A phenylalanine on one of the target's helices, with arginines and leucines nearby, marked the site studied here. The target was a MurR/RpiR family transcriptional regulator from Shinella, possibly just one domain of it, and the binder was a 74-residue helical minibinder. All structures and binding outcomes here were computed, and none was measured.

Target sequence: MPTIQKLKEQIARGEHSFGVEQQRALSLLFDHPDVAAFGRLPSVANRCGVSQTTIVHLAKKAGFLGFKEMRAAFQRHLLERSSYCSPQGSVD

Starting binder: SKDVPEMQEAIYREHRPKTAEAAWALFVRIPRGMYNEAPDPESTEEDDREFERFLDELRPLFLRRMRRIIARNQ

The two are predicted to dock like this:
């Protein structure tokens, strides 16, 4: 299972071919990882403005088995960000 | 950009909880209402337990940062 950081690096290197809707959905999820980490498939699709099928297909294209594995990757991402402590209460 | 630290700042700004534990109670209630608006009849009991485990892992990290936020403003 790829990490969210690894997925971002792969996208930056042009290793994925996402459609326009998929790119918009991923951009939203990267900017708002809480949506995927806390959401269920119908809620995530609604928030991204796409079909549930589109979410499942983008998850598989990104290297996940499906939505559930992508959700787990976003949950782990949030745990990592929550472990990072800034003494100045920084904006992340 | 909405992540857990940003959500914690918003909770403090909006609710001024007296303890980190009170903030946690608000935090778990608000996302449940915001993100799980519709029932998912295909959700399994294992899916619910996995989500609970995620919350259990998050809670101590949440409490630690939330205590700093509360202390910073006293």

At the start, binder F27, P31, Y35, F51 and F54 surrounded that phenylalanine, target F38. The binder's third helix ran along target L79, and its acidic residues paired with target R40, K68 and R81. Each variant was compared with the baseline, the best design up to that point, and every edit refers to a binder position.

F27->W came out ahead in the prediction and became the baseline. In the second helix, the phenylalanine had touched only target F38. Tryptophan kept that contact, reached target L78 and D34, and hydrogen-bonded to D34 as the pose shifted. A larger ring with an NH donor plausibly suited this boundary between nonpolar and acidic surface.

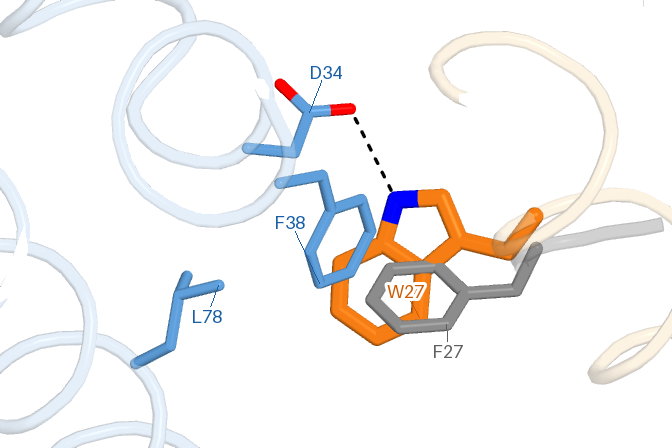
F27->W near target D34, F38 and L78, with the old binder laid onto the new pose, the old side chain gray, the new one orange and target residues blue. Here and below, any dashes link polar atoms that lie close in one sampled model; some don't hold up in repeat predictions, and the text doesn't count them.

F51->W came out behind in the prediction and was dropped. This third-helix phenylalanine had rested against target F38, whereas tryptophan only grazed target A37 and Q75. Binder L58 and L61 also lost contacts with target L78 and L79, suggesting that the bigger ring fitted poorly and disturbed the helix's seating.

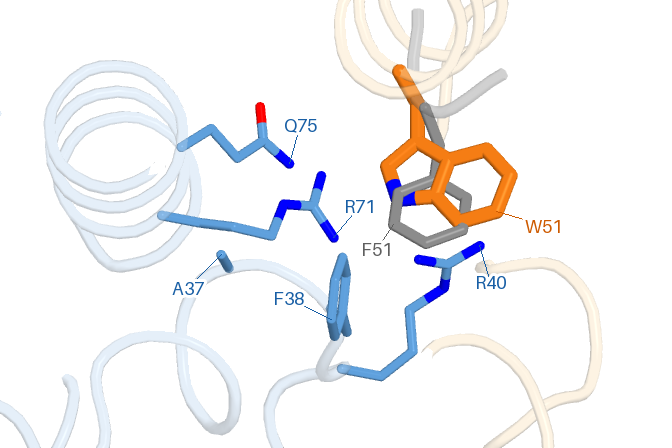
F51->W with target A37, F38, R71 and Q75.

K2->R + Y35->W put the design far ahead in the prediction, and both edits were kept. Near the N-terminus, arginine only brushed target D31, where lysine had made firmer contact. At the end of the second helix, tyrosine had by now been left skimming target S43. Tryptophan lay against target G39, R40 and R71, with its backbone hydrogen-bonded to target F38 and R40. Broad aromatic rings pair well with arginine, making W35 the likelier contributor, although this variant did not separate the edits.

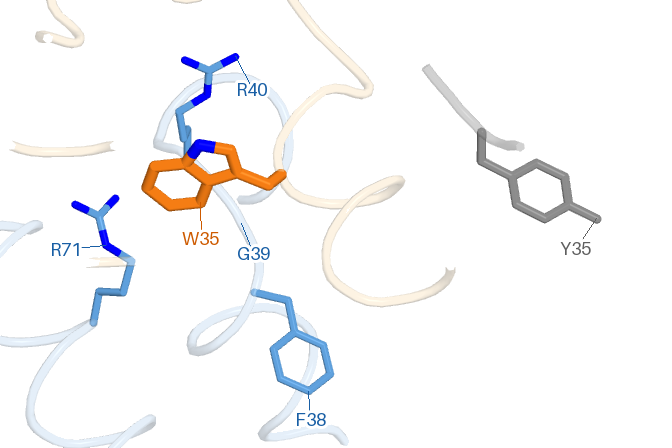
Y35->W with target F38, G39, R40 and R71, the old binder laid onto the new pose.

With A71->G, the prediction fell behind the baseline. Neither residue made steady target contact from this spot near the end of the third helix. Even so, the pose shifted and binder W35 lost its backbone bond to target F38. Glycine may have loosened the helix, but local contacts did not explain the result.

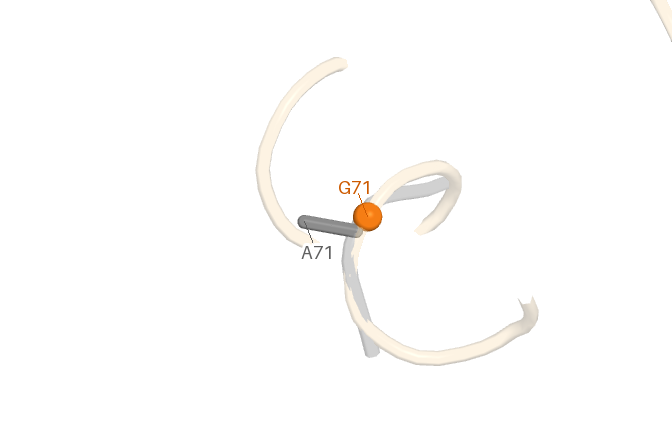
A71->G, with the old binder laid onto the new pose and no target residue close enough to draw.

V4->S + F51->L came out far behind in the prediction. In the first helix, serine turned a glancing contact with target S82 into a hydrogen bond. Leucine at 51, however, scarcely reached target F38, and binder M34 and W35 lost interactions with that residue too. The missing ring was a plausible cause, though the serine's share was unknown.

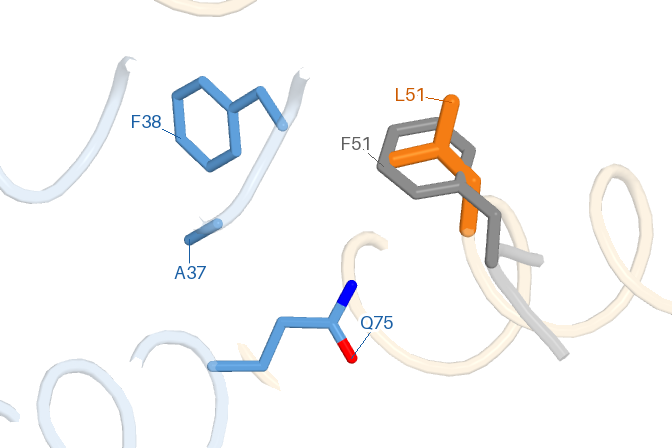
F51->L with target A37, F38 and Q75.

M34->I + F54->I also landed far behind in the prediction. Isoleucine at 34, in the second helix, still met target F38 but traded R47 for G39. At 54, in the third helix, it retained target Q75 and L79 but let go of F38. The pose shifted, and binder W35 lost its backbone bond to F38. Shorter, branched side chains may have been unable to span these gaps.

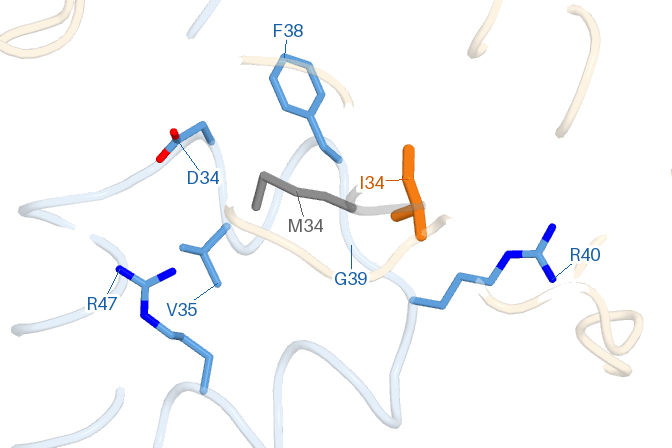
M34->I with target F38, G39, R40 and R47.

A71->L finished far behind in the prediction. Like alanine, leucine had no steady target contact, yet the pose moved and binder M34 and W35 again lost interactions with target F38. Since both a smaller and a larger residue had hurt, alanine perhaps suited the binder's own fold.

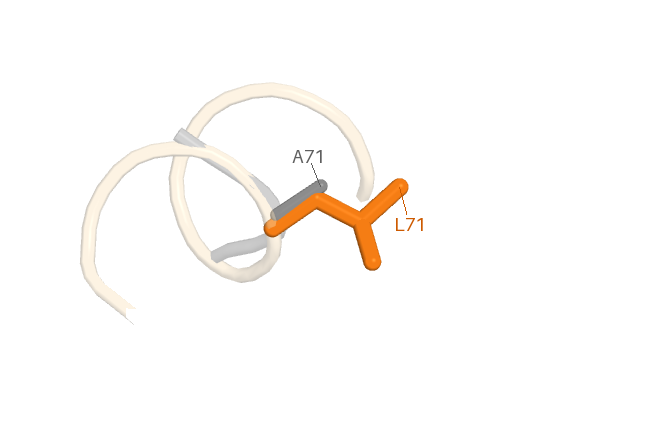
A71->L, with the old binder laid onto the new pose and no target residue within drawing range.

S43->E + E57->K came out about level in the prediction, so the baseline stayed. In the loop before the third helix, glutamate gave up serine's hydrogen bond to target R40 but formed a salt bridge with target R71. Lysine at 57 still touched target L79 but lost the salt bridge to target R76. The gains and losses may have cancelled.

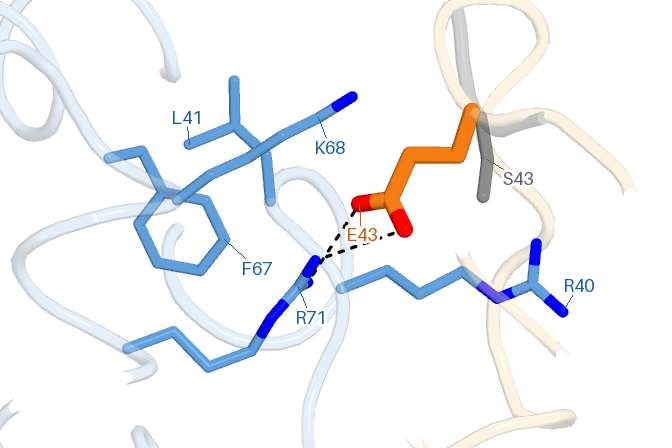
S43->E with target R40, K68 and R71.

P5->A + P31->V + E50->Q came out ahead in the prediction, and all three were carried forward. Alanine lost proline's faint touch on target R81, valine maintained contact with target F38, and position 50 had no steady partner before or after. Elsewhere, binder D47 gained a salt bridge to target R71, and binder F54 reached target A37. Removing prolines may have let the helices settle better, but no single edit could be credited.

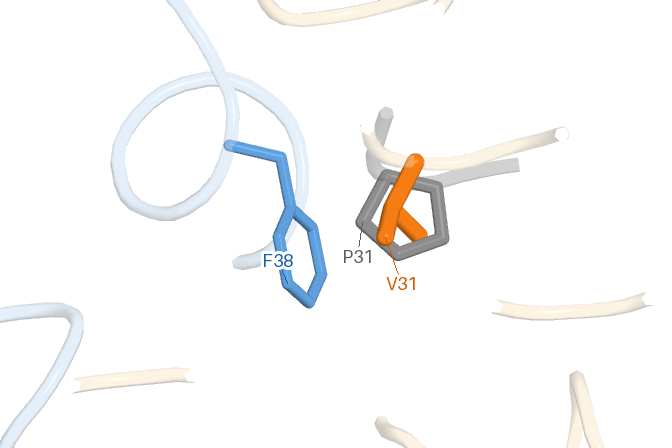
P31->V beside target F38.

W35->F fell far behind in the prediction. Phenylalanine touched target V35, F38 and G39, but lost the contacts with target R40 and R71 and the backbone hydrogen bonds. This single edit supported the earlier reading: tryptophan apparently anchored the segment in a way that neither smaller aromatic had matched.

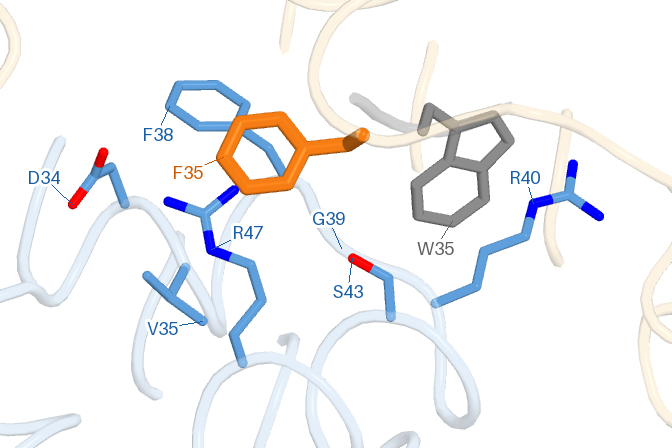
W35->F with target V35, F38, G39 and R40.

S43->L + R68->W trailed the baseline in the prediction. Leucine stayed against target R40 but could not supply serine's side-chain hydrogen bond. Late in the third helix, tryptophan exchanged a salt bridge with target D92 for contact with target P87. Binder E37 also lost its salt bridge to target R47. Nonpolar replacements may have suited these polar edges poorly.

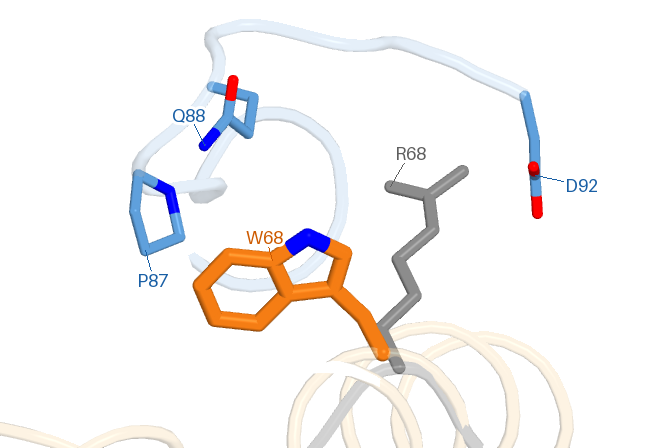
R68->W with target P87, Q88 and D92.

M7->W + D47->L + F54->E came out behind in the prediction, with a shifted pose. Methionine had only skimmed target F38, while tryptophan reached target P33, D34 and L78 and hydrogen-bonded to D34. Leucine at 47 forfeited salt bridges to target K68 and R71, and glutamate at 54 lost target A37 and L79. Removing a charge from a basic patch while adding one to a nonpolar patch probably outweighed any benefit at 7.

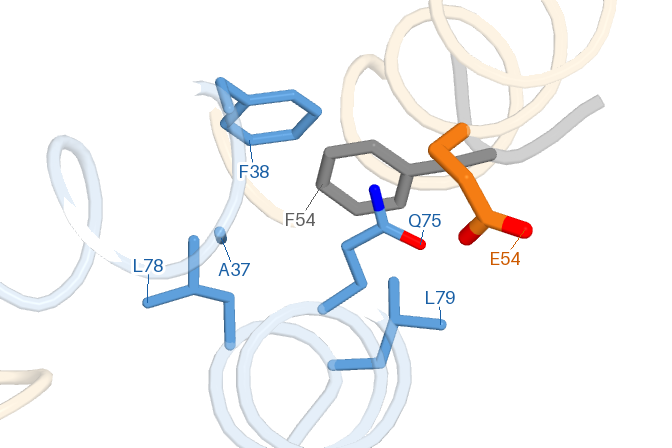
F54->E with target A37, F38, Q75 and L79.

R2->H + D47->Y left the design far behind in the prediction. Histidine kept arginine's contact with target H32 and added a hydrogen bond. Tyrosine touched target K68 but could not replace the salt bridges to K68 and R71. This again suggested a need for negative charge at 47, though that position was never edited alone.

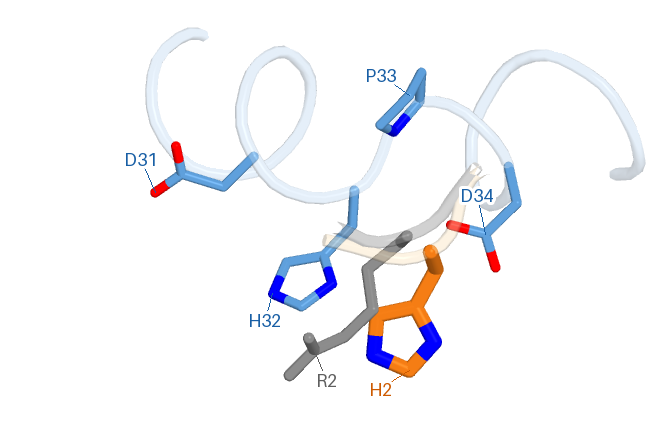
R2->H with target D31, H32, P33 and D34.

R68->E ran roughly even in the prediction and was not adopted. Glutamate lost the salt bridge to target D92 and found no steady partner, and binder E37 parted from target R47. These peripheral pairs seemed dispensable, so their loss alone probably did not explain the setback with S43->L + R68->W.

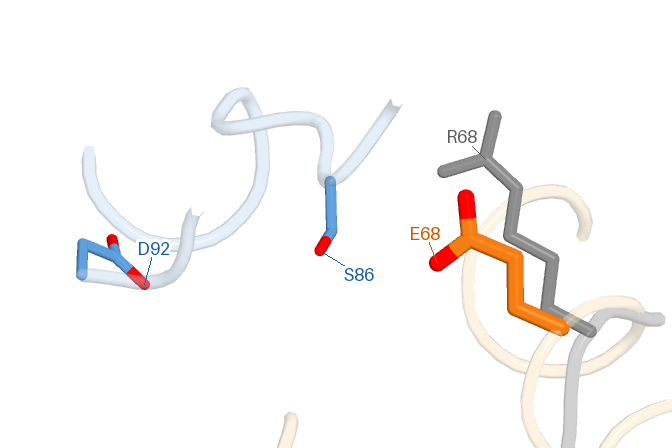
R68->E with target S86 and D92.

V31->D + F51->Y came out far behind in the prediction. Both new residues still touched target F38, but binder M34 lost its contact there, and binder W35 lost its backbone bond. A carboxylate and a hydroxyl may have been costly to bury around that ring, although their effects were not separated.

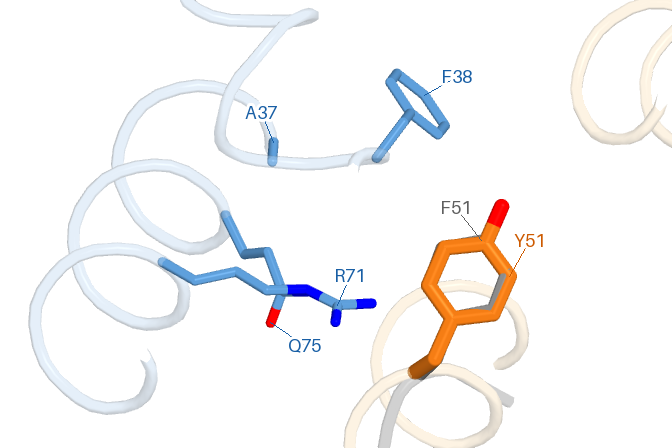
F51->Y with target A37, F38, R71 and Q75.

E37->D made little difference to the prediction, and the baseline stood. In the loop after the second helix, the shorter acid lost the salt bridge to target R47 but hydrogen-bonded to target S43, which glutamate had simply rested against. Either polar arrangement appeared acceptable.

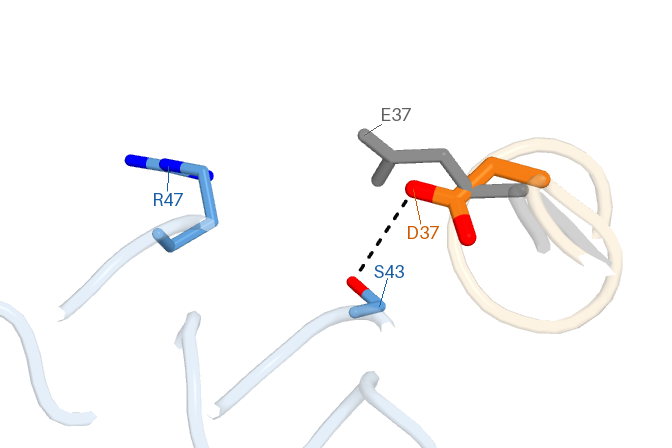
E37->D with target S43 and R47.

The best design carried K2->R + P5->A + F27->W + P31->V + Y35->W + E50->Q. It came out far ahead of the start in the prediction, with a confidently modelled interface.

Final binder: SRDVAEMQEAIYREHRPKTAEAAWALWVRIVRGMWNEAPDPESTEEDDRQFERFLDELRPLFLRRMRRIIARNQ

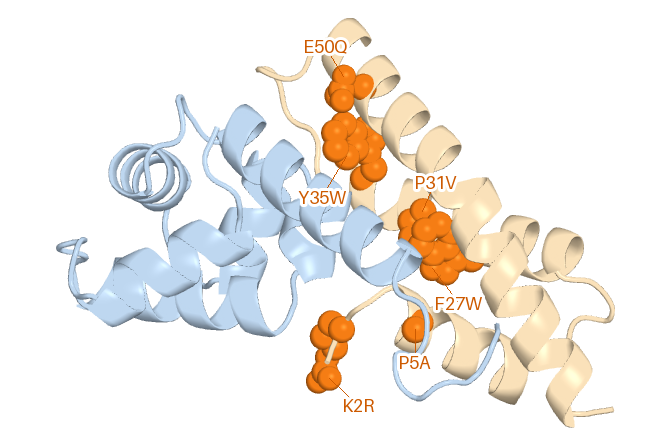
The final complex, with the target pale blue, the binder pale orange and side chains that differ from the start as orange spheres.

Overall, the predictions favored a nonpolar enclosure around target F38, built from binder W27, V31, M34, F51 and F54, with F54 and L58 continuing onto target L79. The best single-edit evidence supported tryptophan at 27 and tryptophan at 35, the latter lying against target R40 and R71 with its backbone bonded to F38. Variants with several edits also pointed to an acid at 47, facing target K68 and R71, while the outer salt bridges from binder 37 and 68 mattered little. The predictions argued against resizing F51, shrinking W35, adding polar groups around target F38, and replacing binder A71 with glycine or leucine, even though it made no steady contact with the target.